The target is the addiction module toxin RelE from Listeriaceae, with this sequence: MKYDIELTNLAAKQLKKMDGSVKQMLLKGIKRLAERGDTIGKPLGGELAGCRELKFRADGLRLIYTMDNGKIVITILTIAKREDDVVFQMALNELKKEIAAAWSSSR

We start from this antibody Fv, numbered sequentially along each chain: VH: QVQLQESGAGLVKPSETLSLTCGVAGGFSDDAYWSWIRQPPGKGLEWIGEIIGSFASNYNPSLKSRVTISVDTSKSQFSLKLSSVTAADTAVYYCARSESYRGRNYVFAYWGQGTLVTVSS VL: DIQMTQSPSILSASVGDRVTITCRASQSISNDLAWYQQKPGKAPTLVIYDANKLASGVPSRFSGTESGTEFTLTISSLQPDDFATYYCQQTDDSPYTFGQGTKLEIK

Predicted starting complex, target first:
């Protein structure tokens, strides 16, 4: 694998709740991120600039992720249905936690 | 039936990296959850993190900056690396497989026997 | 993090007694609670999953209940093999936290 994939606690819970063919489809998508992550996601803008998304249109799901500056670790922020701005607000909340955590450990 | 066995050095110097391997009999699957859990002597249990299939990890936030869990499917093994160890990292380390039943049952049904790692000069 | 508080920390009892161990979660965890038994020098073994379901091979004298955020493990007639340390664990949200343990000792 070219990239190490990490899940936030939220994304891990969301994935754990998926079962059957949906979970298998998500795991295949995450495996593609581990192999080719910099080339397959759609860039996001605004407050989520620097994040990317994978779309799972048949299930109405979005997987939002970010990548460290070294491009070794991909962090999956959230996996949820696209309903109004909810999935993007979840991603923003998780991104803020990741930035805060990185700031603390660098001190 | 899944069987797990930890291996690795039992003594690690402070500031170095603790490295353990869990051998898995009964095979890997892309939807299996593989965890590391530790227990300081005479104390309770702490979940360290998990790896899903062979490619996606989720870590205890208290350890996240120092922890890496990885899989070698060709050897049927998954591993733990914990960097910058101190005496507080002295514990019995267990590998475990959690079972997922229709996404509702997430329990640690299969444990290795555990291996003591002592952090000392 | 979801805090799991067990009580009592130590429980002294005799063979044949009915004993109850309590675990309280700091927030709702649905039925995502397991009970484990651990003997000295051994790995934990699963006793109860989904708050009230008996794991394979576990005697029927063990039972679990839930009420809101309070969970119990009951042994209806204590046997010599039941003297051990018991842990609850929540698996609703990572980190998957354990209670501090209850040591069940012979009186």
């Amino acid at each position: 694998m070219k990239y190490d994939i990490e899940l936030t606690n939220l994304a891990a819970k969301q994935l754990k709740k998926m079962d059957g063919s949906v979970k298998q489809m998500l795991l295949k998508g995450i495996k593609r991120l581990a192999e080719r992550g910099d080339t397959i996601g759609k860039p996001l803008g605004g407050e989520l600039a620097g994040c990317r998304e994978l779309k799972f249109r048949a299930d109405g799901l979005r997987l939002i992720y970010t990548m460290d500056n070294g491009k070794i670790v991909i962090t999956i922020l959230t996996i949820a249905k696209r309903e109004d701005d909810v999935v993007f607000q979840m991603a923003l909340n998780e991104l803020k936690k990741e930035i805060a955590a990185a700031w603390s450990s660098s001190r | 039936q899944v069987q797990l066995q930890e291996s690795g050095a039992g003594l690690v110097k402070p500031s170095e990296t603790l490295s353990l391997t869990c051998g898995v009999a009964g095979g890997f699957s892309d939807d299996a959850y593989w965890s590391w859990i530790r227990q300081p002597p005479g104390k309770g249990l702490e979940w360290i993190g998990e790896i899903i299939g062979s490619f996606a990890s989720n870590y205890n936030p208290s350890l996240k900056s120092r922890v890496t869990i990885s899989v070698d499917t060709s050897k049927s093994q998954f591993s733990l690396k914990l960097s910058s160890v101190t005496a507080a990292d002295t514990a019995v380390y267990y590998c475990a497989r959690s079972e997922s039943y229709r996404g509702r049952n997430y329990v640690f049904a299969y444990w290795g026997q555990g291996t003591l790692v002592t952090v000392s000069s | 993090d979801i805090q799991m508080t067990q009580s009592p920390s130590i429980l002294s009892a005799s063979v044949g007694d009915r004993v109850t161990i309590t675990c309280r979660a700091s927030q709702s965890i649905s039925n995502d609670l397991a009970w484990y038994q651990q003997k000295p020098g051994k790995a934990p073994t699963l006793v109860i999953y989904d708050a009230n379901k008996l794991a394979s091979g576990v005697p029927s004298r063990f039972s679990g209940t839930e009420s809101g955020t309070e969970f119990t493990l009951t042994i209806s007639s204590l046997q010599p093999d039941d003297f051990a340390t018991y842990y609850c664990q929540q698996t609703d949200d990572s980190p998957y936290t354990f209670g501090q343990g209850t040591k069940l000792e012979i009186k």

Every structure and change in binding that follows is a computer's prediction, not an experimental observation.

The first variant combines heavy Y33V and G103P, and it is predicted to impair binding. In the starting design, heavy Tyr33 in CDR-H1 hydrogen-bonds to target Lys23, while heavy Gly103 in CDR-H3 grazes target Lys16 and Lys17. Valine cannot make that bond, and proline may constrain the loop, but the variant cannot be placed reliably, so both explanations are tentative. The start remains the running best.

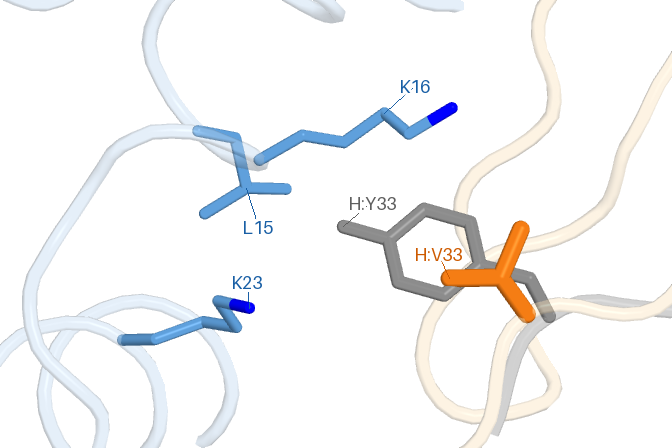
Heavy Y33V beside target Leu15, Lys16 and Lys23, with the old side chain gray, the new one orange and the target's residues blue. The close-ups each come from a single predicted structure, whose polar contacts are dashed; only those that persist from model to model count as bonds in the text.

With heavy S57K and R104S, predicted affinity increases. Heavy Ser57 in CDR-H2 pairs its backbone with target Ile5 and Leu7, on a strand. Lysine keeps that pairing and reaches target Asp4, packing against it and forming a salt bridge. Heavy Arg104 has no stable contact, and the serine only brushes target Lys16. The new charge pair is the likelier cause, though the edits are not tested apart. Both go into the running best.

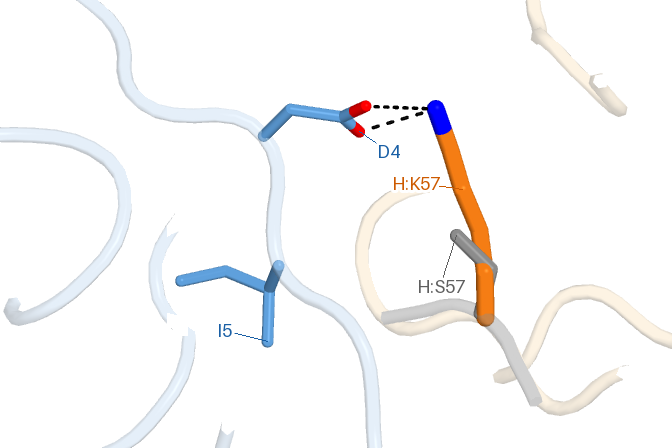
Heavy S57K beside target Asp4 and Ile5.

Next come heavy F55Y and A56M, and the predicted effect is negative. Heavy Phe55 in CDR-H2 rests against Leu27, Ile30 and Lys31 on a target helix, and the more polar tyrosine keeps only Lys31. Where heavy Ala56 makes slight contact, methionine reaches target Ile5, Leu15, Leu27 and Ile30. It may be crowding its neighbour off the helix. Neither edit is kept.

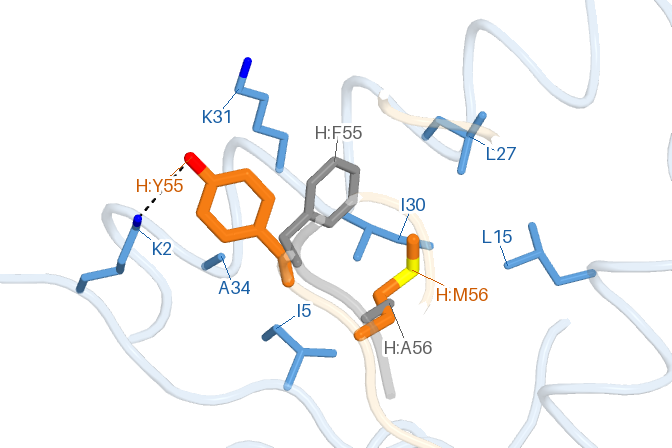
Heavy F55Y and A56M with target Ile5, Leu15, Leu27, Ile30 and Lys31.

Heavy F55E with K57P is predicted to impair binding severely. No dependable structure emerges, so we can only reason from chemistry. Glutamate puts a charge where phenylalanine meets target Leu27 and Ile30. Proline gives up the salt bridge to target Asp4 and lacks the backbone NH used in strand pairing.

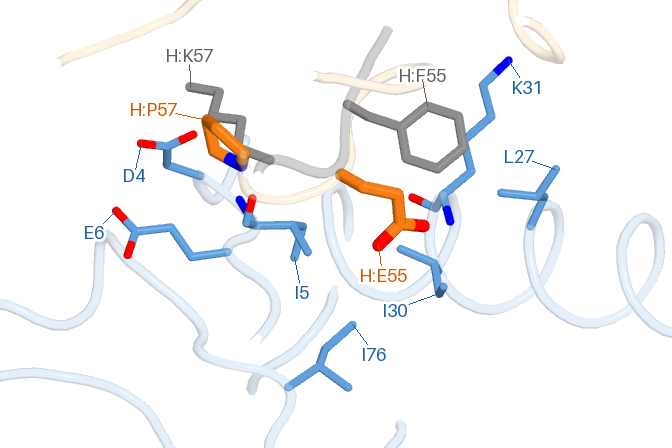
Heavy F55E and K57P, laid onto the earlier design's pose, near target Asp4, Ile5, Leu27, Ile30 and Lys31.

When heavy A56N is paired with light T91D, predicted affinity decreases sharply. Heavy Ala56 sits close to target Ile5, Leu7 and Ile30, greasy surroundings that probably suit an amide poorly. Light Thr91 in CDR-L3 hydrogen-bonds to target Lys16 through its backbone. The variant's placement is again uncertain, so we cannot tell what either new residue does.

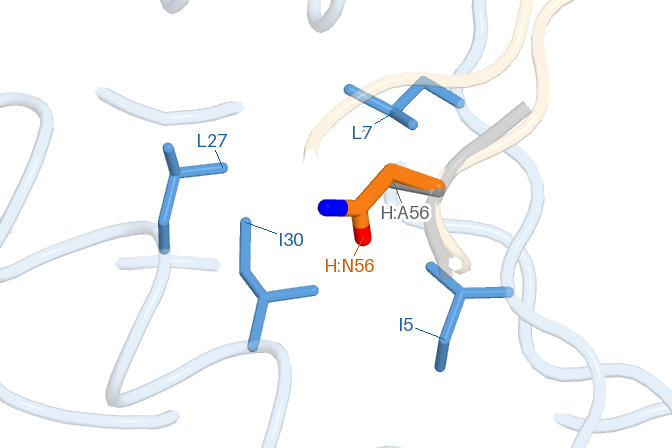
Heavy A56N among target Ile5, Leu7, Leu27 and Ile30.

For heavy I52N with light Y96H, the predicted effect is strongly negative. Heavy Ile52 in CDR-H2 skims target Leu7, Leu15 and Leu27, whereas asparagine hydrogen-bonds to target Lys23. Light Tyr96 lies against target Lys16, and histidine makes a hydrogen bond there instead. Meanwhile, heavy Tyr106 loses its bond to that lysine's backbone. The new polar contacts may not repay the loss of nonpolar surface.

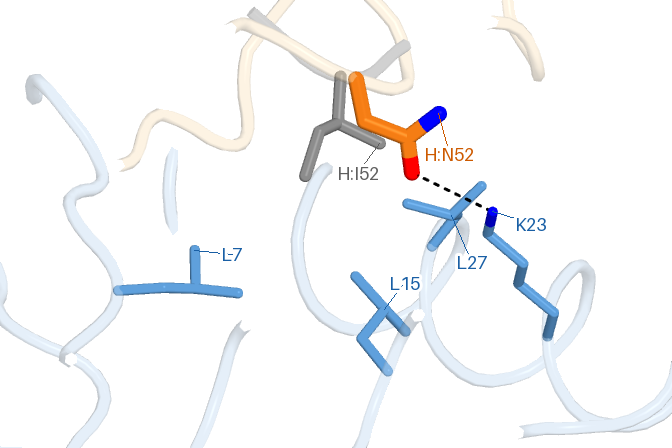
Heavy I52N with target Leu7, Leu15, Lys23 and Leu27.

Now take heavy D31A and F55W, which together are predicted to impair binding greatly. Heavy position 31 stays at the fringe of target Gln24 and Leu27 with either residue. At heavy position 55, tryptophan keeps target Lys31 but trades Leu27 and Ile30 for Met1, and heavy Tyr59 comes away from target Glu6. Perhaps the larger ring does not fit against the helix.

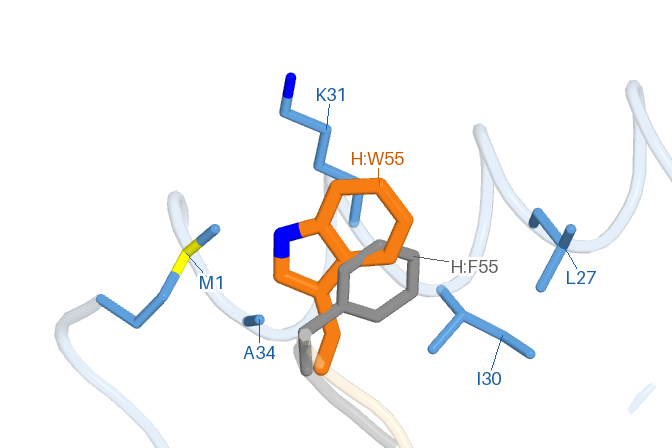
Heavy F55W with target Met1, Leu27, Ile30 and Lys31.

Heavy K57Y and N58M bring a large decrease in predicted affinity. Tyrosine lies along target Asp4, Ile5 and Glu6, but loses lysine's salt bridge and the backbone bond to target Leu7. Methionine covers target Leu7, Asn9 and Ala12 without the hydrogen bond that heavy Asn58 makes to Asn9. The bridge from heavy Lys64 to target Glu98 also goes. Along this strand, packing seems a poor substitute for matched polar groups.

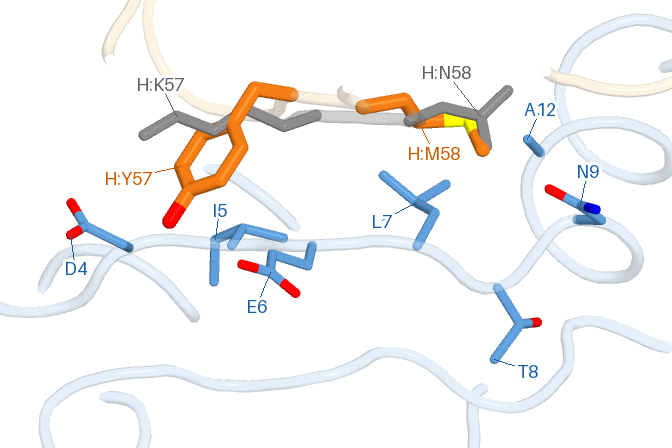
Heavy K57Y and N58M along target Asp4 through Asn9, and Ala12.

On its own, heavy D31S is predicted to impair binding. The aspartate in CDR-H1 has only glancing contact with target Gln24 and Leu27, and serine retains just the latter. Farther off, heavy Tyr106 loses its bond to the backbone of target Lys16. These contacts do not clearly explain the result.

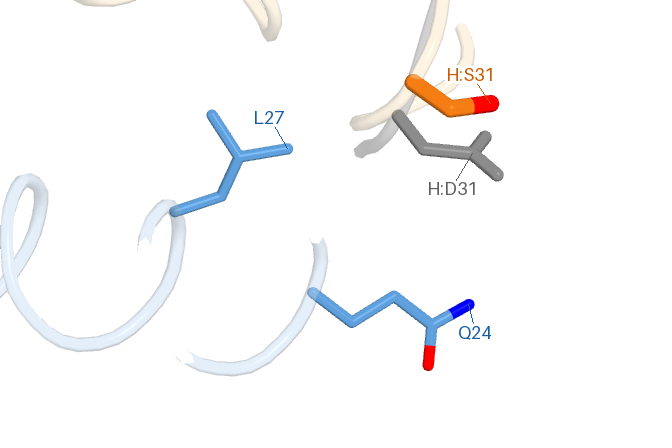
Heavy D31S near target Gln24 and Leu27.

Heavy F55E returns, this time with K57T, and the predicted effect is negative. Glutamate forms a salt bridge with target Lys2 and stays against Lys31, but leaves Leu27 and Ile30. Threonine preserves the strand pairing while losing the bridge to target Asp4. The penalty is milder than with F55E and K57P, which suggests that the backbone at heavy position 57 matters. The running best still carries only heavy S57K and R104S.

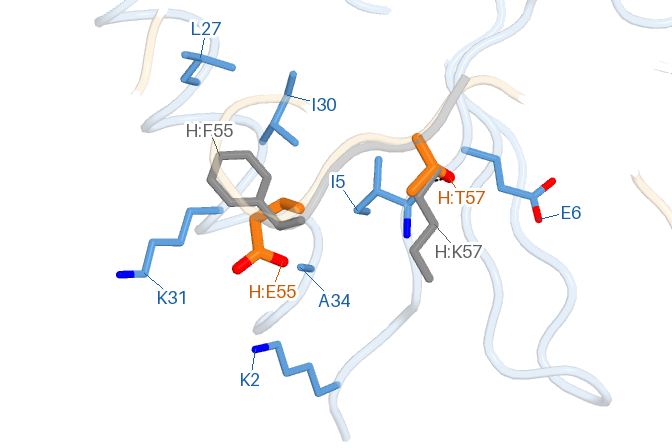
Heavy F55E and K57T with target Lys2, Ile5, Leu27, Ile30 and Lys31.

Combining heavy F55V with Y106D is predicted to improve binding. Valine lets go of target Leu27 but remains against Ile30 and Lys31. In CDR-H3, heavy Tyr106 leans on target Lys16 and hydrogen-bonds to its backbone and to target Lys23; aspartate replaces all this with a salt bridge to Lys16. Heavy Asp30 also gains a bridge to target Lys31. Better charge matching plausibly helps, although neither edit can take sole credit. Both join the running best.

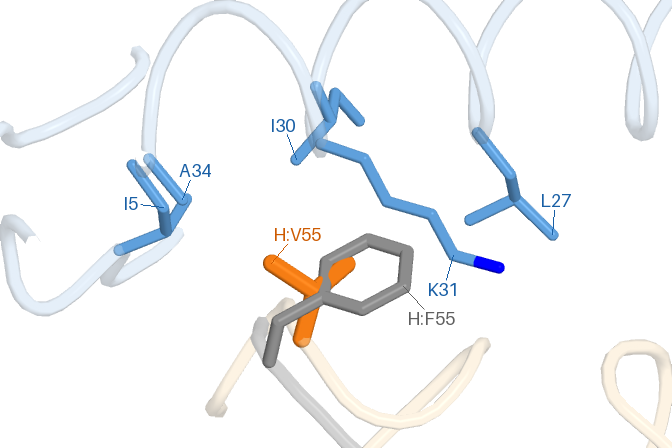
Heavy F55V with target Leu27, Ile30, Lys31 and Ala34.

With light D92I alone, predicted affinity increases. Light Asp92 in CDR-L3 forms a salt bridge with target Lys13, which isoleucine hardly reaches. The gains appear elsewhere: heavy Ile52 settles against target Lys16, the backbone of heavy Tyr59 bonds to target Asn9, and light Ser94 packs against that same asparagine. Giving up the bridge may let the neighbouring loops seat more closely. This variant becomes the running best.

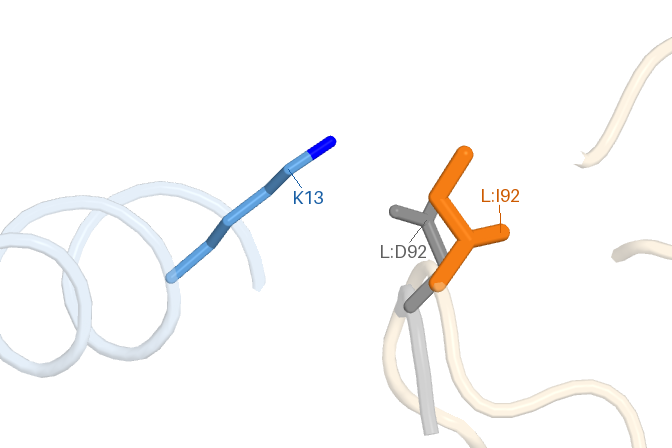
Light D92I beside target Lys13.

Heavy E50R and light S94E have a strongly negative predicted effect. Heavy Glu50 in CDR-H2 pairs with target Lys16; arginine loses that bridge and probably repels the lysine. Light Ser94 both hydrogen-bonds to and packs against target Asn9, while glutamate holds it only through a backbone bond. Heavy Tyr33 also loses target Lys23, and heavy Lys57 its pairing with target Leu7, so the disruption extends beyond the edited sites.

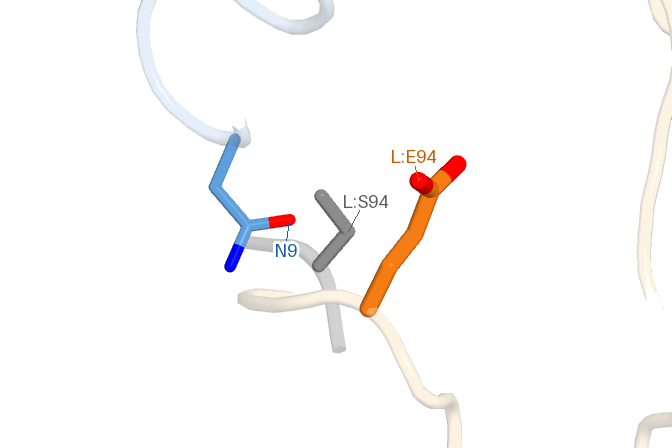
Light S94E beside target Asn9.

For heavy N58G with N105F, predicted affinity decreases steeply. Glycine removes the side chain that bonds to target Asn9 and rests on Ala12, and heavy Tyr59 loses its own bond to Asn9. Phenylalanine makes fuller contact with target Lys16 than heavy Asn105 does. Both variants that replace heavy Asn58 fare badly, which points to its amide, though each carries another edit.

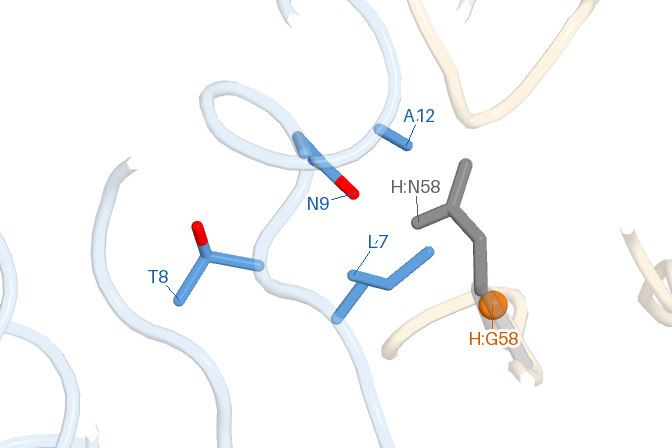
Heavy N58G with target Leu7, Thr8, Asn9 and Ala12.

The single edit heavy Y59T is predicted to impair binding. Heavy Tyr59 in CDR-H2 lies against target Glu6 and bonds through its backbone to target Asn9. Threonine only grazes them, and light Ser94 loses its packing against Asn9. The shorter side chain probably cannot cover the strand as the ring does. The edit is not kept.

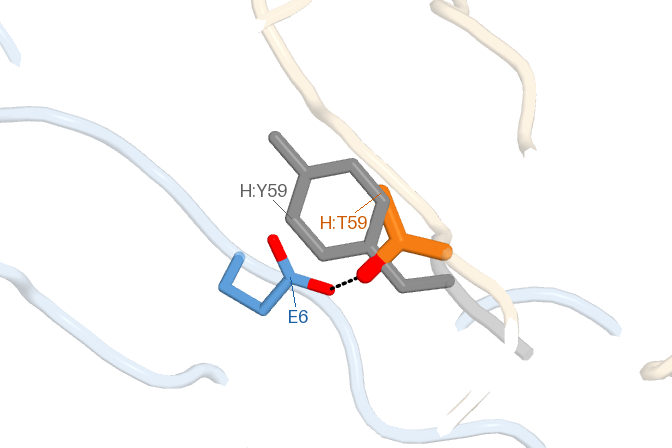
Heavy Y59T beside target Glu6.

The best design overall therefore carries heavy F55V, S57K, R104S and Y106D, together with light D92I. Its predicted affinity is far higher than the start's, and its interface is modelled with confidence. Here is its sequence: VH: QVQLQESGAGLVKPSETLSLTCGVAGGFSDDAYWSWIRQPPGKGLEWIGEIIGSVAKNYNPSLKSRVTISVDTSKSQFSLKLSSVTAADTAVYYCARSESYRGSNDVFAYWGQGTLVTVSS VL: DIQMTQSPSILSASVGDRVTITCRASQSISNDLAWYQQKPGKAPTLVIYDANKLASGVPSRFSGTESGTEFTLTISSLQPDDFATYYCQQTIDSPYTFGQGTKLEIK

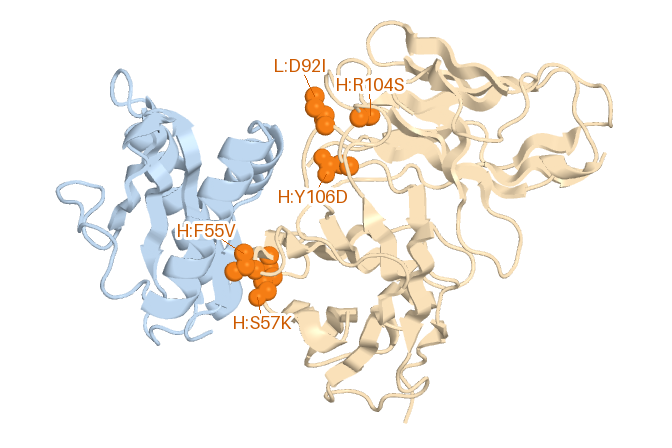
The whole final complex, with the target pale blue, the binder pale orange and the side chains that differ from the start as orange spheres.

So what does this target want from a binder? Along its strand, the predictions favor a CDR-H2 that pairs backbone to backbone, with lysine at heavy 57 for target Asp4 and tyrosine at heavy 59 over target Glu6. Framework residue heavy Lys64 bridges to target Glu6 and Glu98, while the small polar side chains of heavy Asn58 and light Ser94 hold target Asn9.

On the helices, they favor acidic residues at heavy 50 and 106 around target Lys16, supported by heavy Ile52 and light Tyr96, with heavy Tyr33 bonding to target Lys23. The hydrophobic patch around target Leu7 and Ile30 appears to suit modest nonpolar residues, such as valine at heavy 55 and alanine at heavy 56. At light 92, isoleucine is preferred to aspartate, with light Asp93 bridging to target Lys13 in the final design.

The predictions argue against proline in the paired backbone, positive charge at heavy 50, polar or oversized residues facing the hydrophobic patch, and replacing heavy Asp31, Asn58 or Tyr59. Most of these preferences are inferred from paired edits; those at heavy 31, heavy 59 and light 92 rest on edits made alone.